A tyrosine on one of the target's helices marked the site, lying where the second and third complementarity-determining regions (CDR2 and CDR3) of a 124-residue nanobody met. The target was a family 25 glycosyltransferase (an LPS biosynthesis protein) from Sphingobacterium. All structures and binding effects described here were computed, and none was measured.

Target sequence: MKENIPVFAINLEDRIDRRDHILKQFAGKSEFEFTLFKAVRHKIGAVGLWRTVYNIVKEAGAKQLPYIIVCEDDHCFTPHYNVAELRNTIAKAEHLCSDILLGGVSHFEDAVQVEQELFWLNHFTGFQFAIIYKRFFQRILALRFNDDDDIDLKISEISGGIHCIYPFISIQEEFGYSDVTIKNAEPGIVEEYFVKSQKRLETLSFLRGHFDNLHNNKENGK

Starting nanobody sequence: QVQLVESGGGLVQPGGSLRLSCAASGFTFGLFIMAWFRQAPGKEREGVSWLYLVVDKMTYVDSVKDRFTISRHNANNTVYLQMNMLKPEDTAIYYCAAWGPPNRYRLDEGKMYWGQGTQVTVSS

Predicted starting complex, target first:
């Protein structure tokens, strides 16, 4: 019997809309050991998220879990999600000494395809579905996190072992803006971020396939 | 430390033009959403135009569409608002605003940064 995949989904208790969404995303996916984890409330949302991730990683370390999935309550599975492929990719990235394996990113600076379904990347944004390996727990717990920091950028500063699943199995859902000062923000923009990022990776994957074919033809025909 | 410094405001006659500038520093510029807001006397602050730097997308409220253009200069981390065909109802203090990409802060809890504002007055 394969062990269930531990998932800690972060949710502020009074966000019923986000809670219902994330419960729906995991409904019927018995491969996950799902925990709805109470978010730390803080006047700065990024600090609240960080403190919640800190608490999750501390618990995972105490339980000696080999990895965990930290999931934000705006996570959406894409049609590319498949449990057997996820298990295989988690194992493959662990073999590559990954610190963190991301289900999808809204932005990144550089990327290199390392396997058909895996990219190495840096300076990412998009923390909604992150596999965190035990090798990285203590470095997360040792992080200094200031009021101006973001967890995805801080992780990018301390790790060169960041990988991402391709095609993306995770994107973010929009729940609107609640602050009157930003009430006219463009709907659908979050999806555009993920579409652009995946298209950039698609181009890199096409180029790798193209050059692999040239190399194989050269060896086989010459 | 994030800093936003506006400039380019002033007094202009109806039908005239102004170009506002917002110099940004203290953060990784290309990851942010940049925006112009305005506040007319006796009114609430309202959004005018947005620049989503990651996807290079610009949006506008209907009242300024076709008259205002938001743009950027990558090398100096500066955002502009070109305002043409100005009307008396465009009179306001104009503010530059910035915040991180939506997915980083869980959209409704993102920290926003504001400039000090620049006055635009459109009168005969």
């Amino acid at each position: 019997m394969k062990e269930n995949i531990p998932v800690f989904a972060i949710n502020l208790e009074d966000r019923i809309d986000r809670r219902d969404h994330i419960l729906k995303q995991f409904a019927g996916k018995s491969e996950f050991e799902f925990t709805l984890f109470k978010a730390v409330r803080h006047k700065i949302g990024a600090v609240g998220l960080w403190r919640t991730v800190y608490n999750i990683v501390k618990e995972a370390g105490a339980k000696q879990l080999p990895y965990i999935i930290v999931c934000e309550d705006d996570h959406c599975f894409t049609p590319h999600y498949n449990v057997a492929e996820l298990r295989n990719t988690i194992a493959k990235a662990e073999h590559l000494c990954s610190d963190i394996l991301l289900g999808g990113v809204s932005h990144f600076e550089d990327a290199v395809q390392v396997e058909q379904e895996l990219f190495w990347l840096n300076h990412f944004t998009g923390f909604q579905f992150a596999i965190i390996y035990k090798r990285f727990f203590q470095r997360i717990l040792a992080l200094r996190f200031n009021d101006d920091d973001d967890i995805d950028l801080k992780i990018s500063e301390i790790s060169g072992g960041i990988h991402c699943i391709y095609p993306f199995i995770s994107i973010q859902e929009e729940f609107g803006y609640s602050d009157v000062t930003i009430k006219n923000a463009e709907p659908g923009i979050v999806e555009e971020y993920f579409v652009k990022s995946q298209k950039r990776l698609e181009t890199l994957s096409f180029l790798r396939g193209h050059f692999d074919n040239l190399h194989n033809n050269k060896e086989n025909g010459k | 430390q994030v800093q936003l410094v506006e400039s380019g405001g002033g007094l202009v006659q109806p039908g005239g033009s102004l170009r506002l500038s917002c110099a940004a520093s203290g953060f990784t510029f290309g990851l942010f959403i940049m925006a112009w807001f305005r506040q007319a006397p006796g009114k609430e602050r309202e959004g005018v135009s947005w620049l989503y730097l990651v996807v290079d997308k610009m949006t506008y409220v209907d009242s300024v569409k076709d008259r205002f253009t938001i743009s950027r200069h990558n090398a100096n981390n500066t955002v502009y608002l070109q305002m043409n065909m100005l009307k008396p109802e465009d009179t306001a203090i104009y503010y530059c605003a910035a915040w991180g990409p939506p997915n980083r802060y869980r959209l409704d809890e993102g920290k926003m940064y504001w400039g000090q504002g620049t006055q635009v007055t459109v009168s005969s």

Numbering ran sequentially along each chain, without an antibody scheme. The tyrosine, Tyr193, shared its helix with target Ile189, Glu192 and Lys196. CDR2 lay against these, while CDR3 extended to the target's acidic Asp150 and Asp152.

## Mutant 1

With N103T/Y105N/M112Y, the complex was predicted to be about as tightly bound as with the starting design. In CDR3, Thr103 kept Asn103's hydrogen bond to target Ser106 but traded its side-chain bond to Gln172 for packing against Val190 and Tyr193. Binder Tyr112 met target Val180, whereas Asn105 only grazed the surface. Gains and losses may have cancelled, and the starting design was retained.

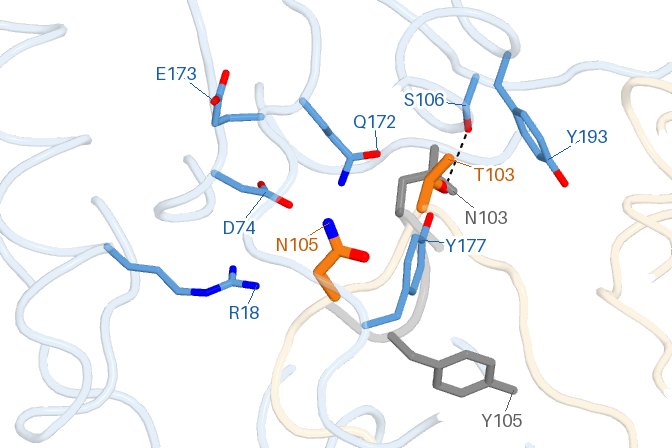
N103T/Y105N near target Ser106, Gln172 and Tyr193, with old side chains gray, new ones orange and target residues blue. Each close-up shows one of several predicted models, with close polar atoms joined by dashes; a bond that most other predictions lack is treated as absent in the text.

## Mutant 2

What Y52M/Y105W/Y113E produced was far weaker predicted binding. In CDR2, Tyr52 had hydrogen-bonded to the backbone of target Glu186 and rested against Ile189, while the replaced CDR3 tyrosines had made little contact. Losing Tyr52 was thus a plausible cause, although the mutant could not be placed reliably.

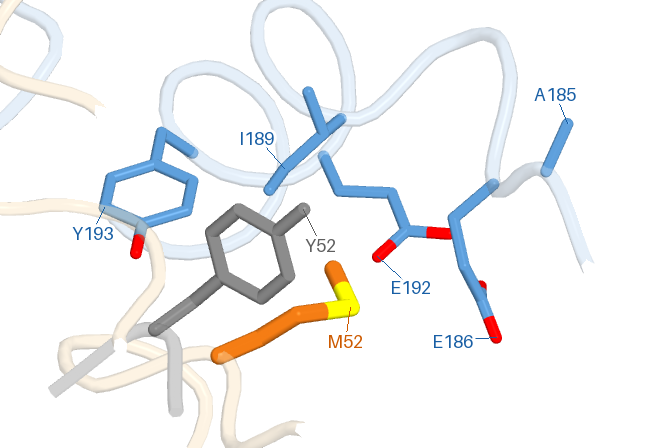
Y52M near target Glu186, Ile189 and Tyr193.

## Mutant 3

The nanobody carrying Y52L/V54I/L107I fell far below the starting design in predicted binding. No dependable arrangement emerged. Leucine lacked the ring and hydroxyl of binder Tyr52; nearby Val54 had lain against target Tyr193, and CDR3 Leu107 had had no stable partner. Their separate effects were unresolved.

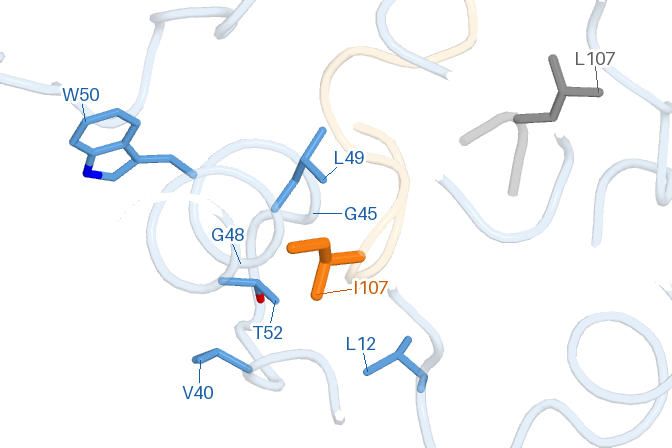
L107I, overlaid on the earlier pose, near target Leu12, Gly45 and Leu49.

## Mutant 4

With W99I/R104S/Y105L, the modelled complex seemed about as tight as before. Serine removed the salt bridges from CDR3 Arg104 to target Asp150 and Asp152, and binder Ile99 and Leu105 merely brushed the target as the nanobody shifted. The contacts did not explain why this loss was tolerated. The replacements were not kept.

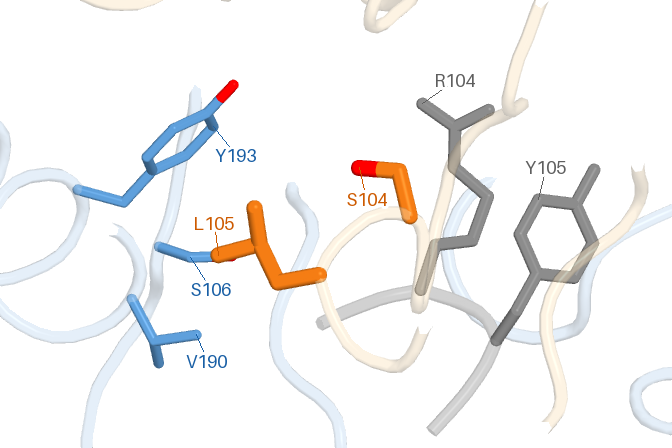
R104S/Y105L near target Ser106, Val190 and Tyr193, with the old binder overlaid on the new pose.

## Mutant 5

What W99M/N103S/R104K yielded was essentially unaltered predicted binding. Binder Lys104 preserved a salt bridge to target Asp150, but Ser103 lost the hydrogen bonds to target Ser106 and Gln172, and binder Met99 found no lasting partner. Those hydrogen bonds appeared dispensable, and the starting design stayed.

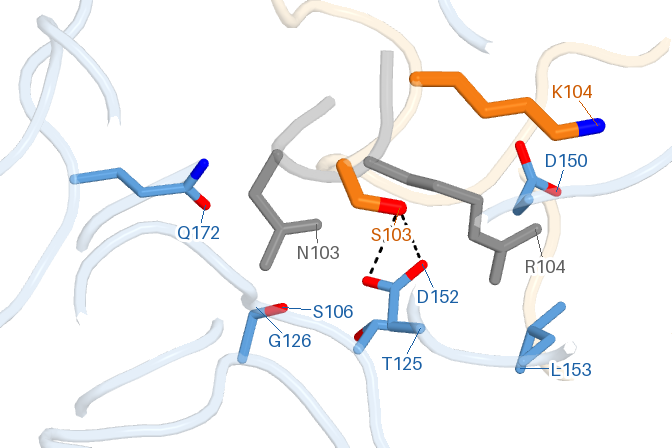
N103S/R104K near target Ser106, Asp150 and Gln172.

## Mutant 6

The nanobody carrying E109G roughly matched the starting design in computed binding and was not adopted. CDR3 Glu109 had only skimmed target Gly45, so there was apparently little to lose.

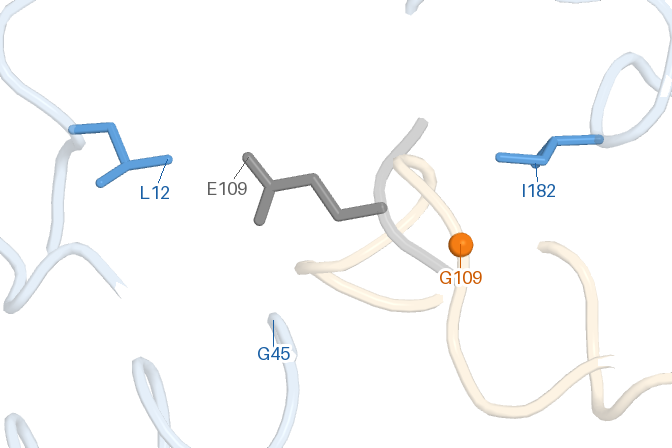
E109G near target Leu12, Gly45 and Ile182.

## Mutant 7

With V54I, the complex was predicted to be about as tightly bound. Binder Ile54 retained the packing against target Tyr193 and the backbone hydrogen bond to Lys196, and also reached His107. Although not kept, this neutral replacement suggested that mutant 3 had suffered from its other replacements or their combination.

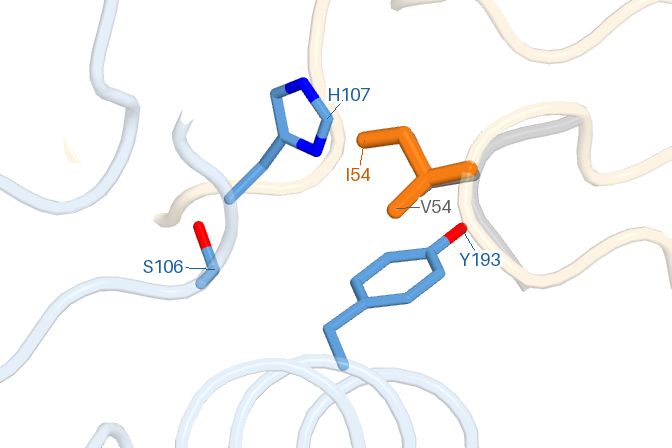
V54I near target Ser106, His107 and Tyr193.

## Mutant 8

What Y52D produced was far weaker predicted binding, with no reliable placement. This time the effect belonged to binder position 52 alone. Aspartate removed the ring that had covered target Ile189 and would have put a negative charge near Glu186 and Glu192, probably adding repulsion to lost packing.

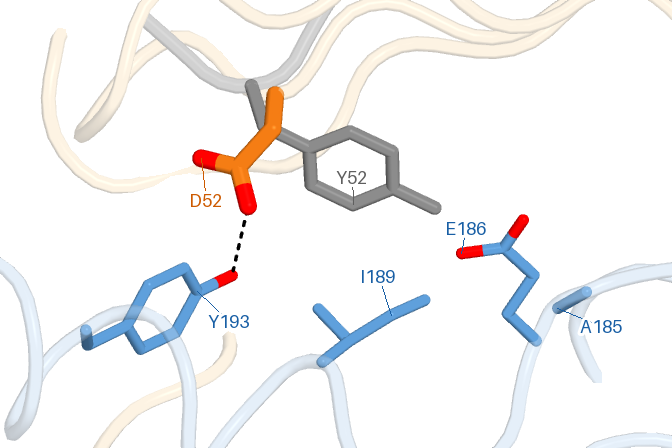
Y52D near target Ala185, Glu186 and Ile189.

## Mutant 9

The nanobody carrying V55I outperformed the starting design in predicted binding and became the best design so far. CDR2 Val55 had touched target Ile189, Glu192 and Tyr193; after a shift in pose, Ile55 lay against Glu192, Tyr193 and Lys196. Its extra carbon probably fitted better against the ring and the aliphatic stems of the charged side chains.

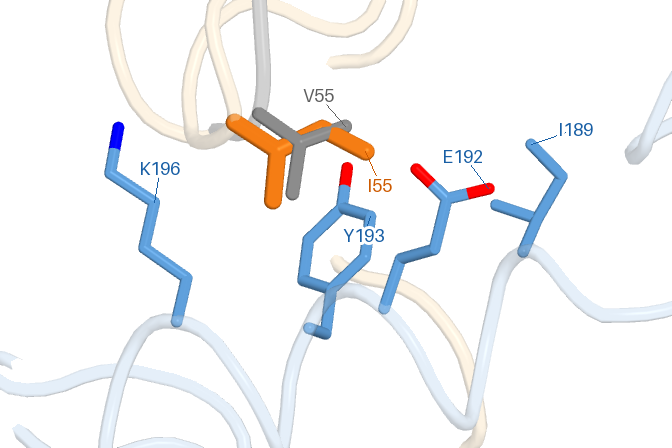
V55I near target Glu192, Tyr193 and Lys196.

## Mutant 10

With V54W/I55W/Y105K, the complex was predicted to be far more loosely bound than with the V55I design. Binder Val54 and Ile55 had both sat against target Tyr193, where tryptophans may have been too bulky. Without a trustworthy structure, a contribution from replacing the lightly engaged CDR3 Tyr105 remained possible.

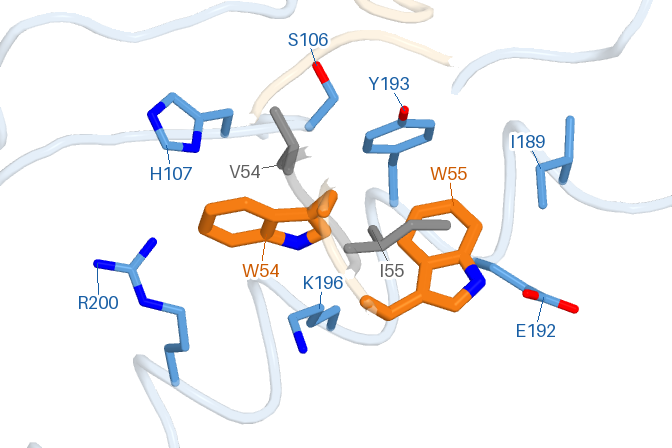
V54W/I55W near target His107, Tyr193 and Lys196.

## Mutant 11

What Y52H/W99Y/D108W gave was much weaker computed binding, and no convincing complex. Binder Tyr52 had by now bonded to the backbone of target Ala185, and binder Trp99 had leaned on target Lys183. Smaller rings may have disrupted these contacts, or tryptophan may have crowded the peripheral CDR3 position 108.

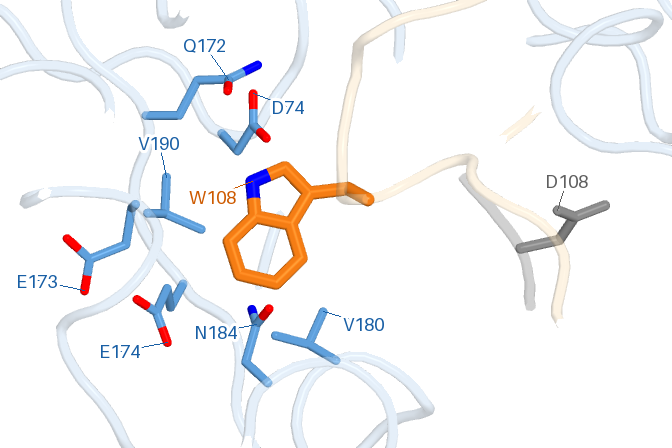
D108W, overlaid on the earlier pose, near target Gln172, Glu173 and Val180.

## Mutant 12

The nanobody carrying L31F/E109V/G110R underperformed the best design so far in predicted binding. Yet each replacement added contacts: CDR1 Phe31 with target His123 and Thr125, CDR3 Val109 with target Lys43 through Gly45, and neighbouring Arg110 through a salt bridge to target Asp150. Binder Val54 lost its backbone hydrogen bond to target Lys196, which may have outweighed those gains.

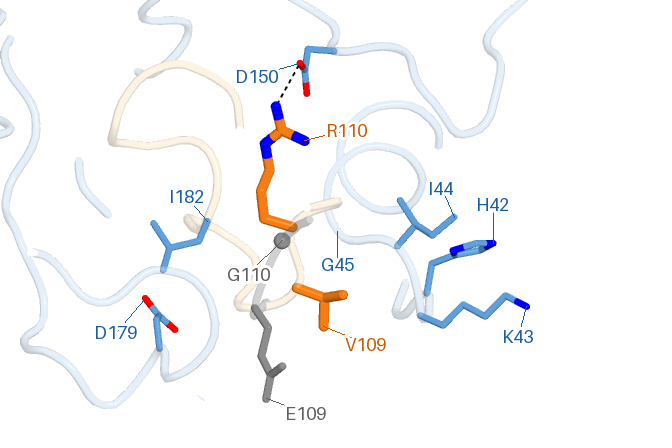
E109V/G110R near target Lys43, Ile44 and Asp150.

## Mutant 13

With W50F/K57N/G110W, the modelled complex seemed far looser, and its geometry was uncertain. Asparagine could not reproduce the salt bridges from CDR2 Lys57 to target Glu186 and Glu192. Shrinking binder Trp50, which had rested on target Ala185, or enlarging binder Gly110 could also have contributed.

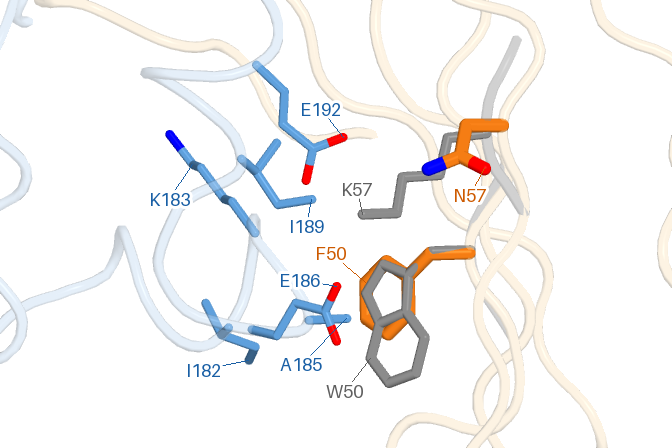
W50F/K57N, overlaid on the earlier pose, near target Ala185, Glu186 and Glu192.

## Mutant 14

What R106A/E109G/K111R produced was tighter predicted binding, and all three replacements were carried forward. CDR3 Lys111 had hydrogen-bonded to the backbone of target Asp148. Arginine, with its broader array of donors, bonded to the backbones of target Asp147 and Asp149 and formed a salt bridge with Asp150. Removing binder Arg106 sacrificed a salt bridge to target Glu72 but took a positive charge away from Arg18. Either change could have helped, while binder Gly109 made no lasting contact.

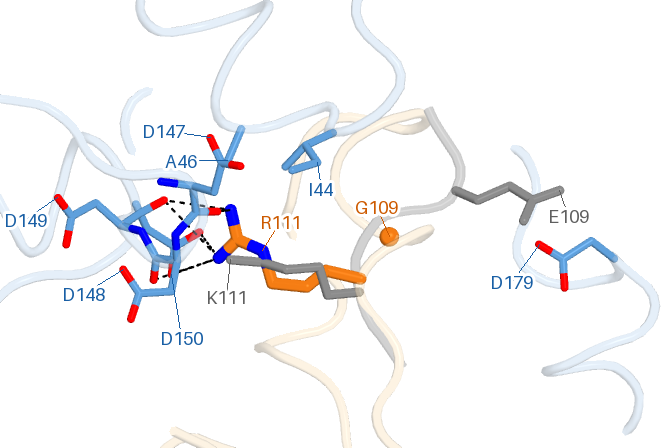
E109G/K111R near target Ile44 and Asp147 through Asp150.

## Mutant 15

The nanobody carrying I33A/G100R/P101F surpassed the best design so far in predicted binding and replaced it. Where glycine had made no stable contact, CDR3 Arg100 formed salt bridges with target Asp150 and Asp152. Binder Phe101 covered target Ile189, Val190 and Tyr193, a hydrophobic patch that proline had scarcely reached. CDR1 Ala33 had no steady partner. Together, charge pairing and burial probably outweighed the hydrogen bonds that binder Asn103 lost as the pose shifted.

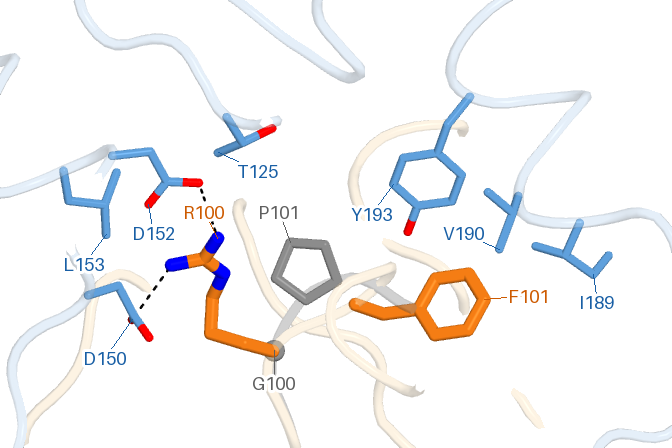
G100R/P101F near target Asp150, Asp152, Ile189 and Tyr193.

## Mutant 16

With V54E/P102Y/A106M, the complex was predicted to be more loosely bound. Binder Glu54 gained a salt bridge to target Arg200, and binder Met106 reached target Gly48. CDR3 Tyr102, however, left proline's place against target Ser106, Val190 and Tyr193 for Thr125 and Asp150. That lost packing, or the cost of partly burying glutamate, may have been responsible.

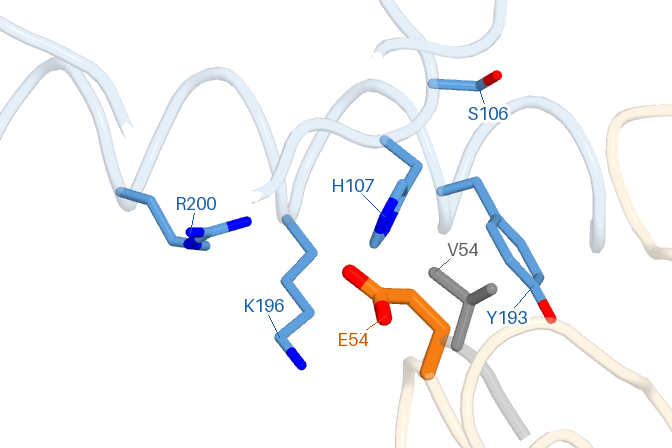
V54E near target His107, Tyr193 and Arg200.

## Mutant 17

What Y52L/R104N/L107G yielded was about the same predicted binding, and it was not kept. Binder Leu52 still touched target Tyr193 but lost tyrosine's hydrogen bond to Asn184, while binder Gly107 gave up packing against target Leu12, Gly45 and Leu49. New hydrogen bonds, including one from binder Asn104 to target Asp152, may have compensated. The contrast with mutant 3 suggested that the need for Tyr52 depended on the surrounding interface.

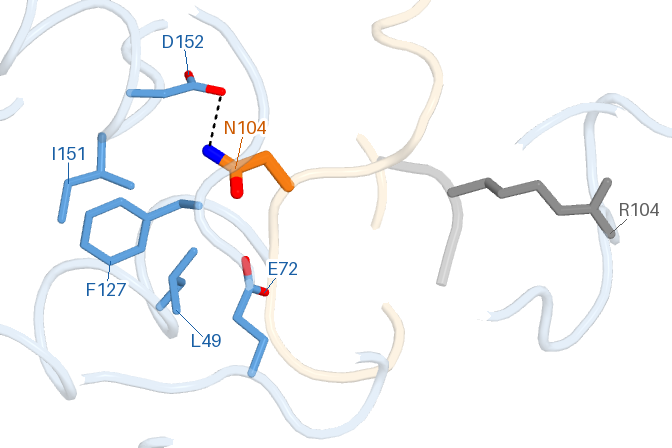
R104N near target Glu72, Phe127 and Asp152, with the old binder overlaid on the new pose.

## The resulting design

The best design overall was mutant 15, which carried I33A/V55I/G100R/P101F/R106A/E109G/K111R and was predicted to bind far more tightly than the starting nanobody.

Final sequence: QVQLVESGGGLVQPGGSLRLSCAASGFTFGLFAMAWFRQAPGKEREGVSWLYLVIDKMTYVDSVKDRFTISRHNANNTVYLQMNMLKPEDTAIYYCAAWRFPNRYALDGGRMYWGQGTQVTVSS

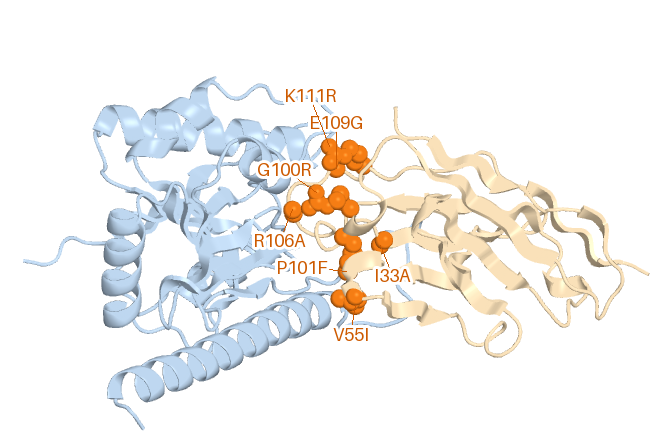
The final complex, with the target pale blue, the binder pale orange and side chains differing from the start as orange spheres.

The predictions favored hydrophobic cover around target Tyr193, supplied by medium-sized branched side chains at binder positions 54 and 55, phenylalanine at 101 and proline at 102. They also favored positive charges facing the acidic patches: binder Arg100 and Arg111 near target Asp147 through Asp152, and binder Lys57 near target Glu186 and Glu192. Tyrosine was the safest choice at binder position 52, although leucine was tolerated in one later combination. Only V55I showed a benefit in isolation; the other gains came in groups.

The predictions disfavored aspartate at binder position 52 and, less certainly, paired tryptophans at 54 and 55, loss of the charge at 57, and a positive charge beside target Arg18. Added contacts did not pay when they came with the loss of binder Val54's backbone bond or Pro102's packing against the target helix.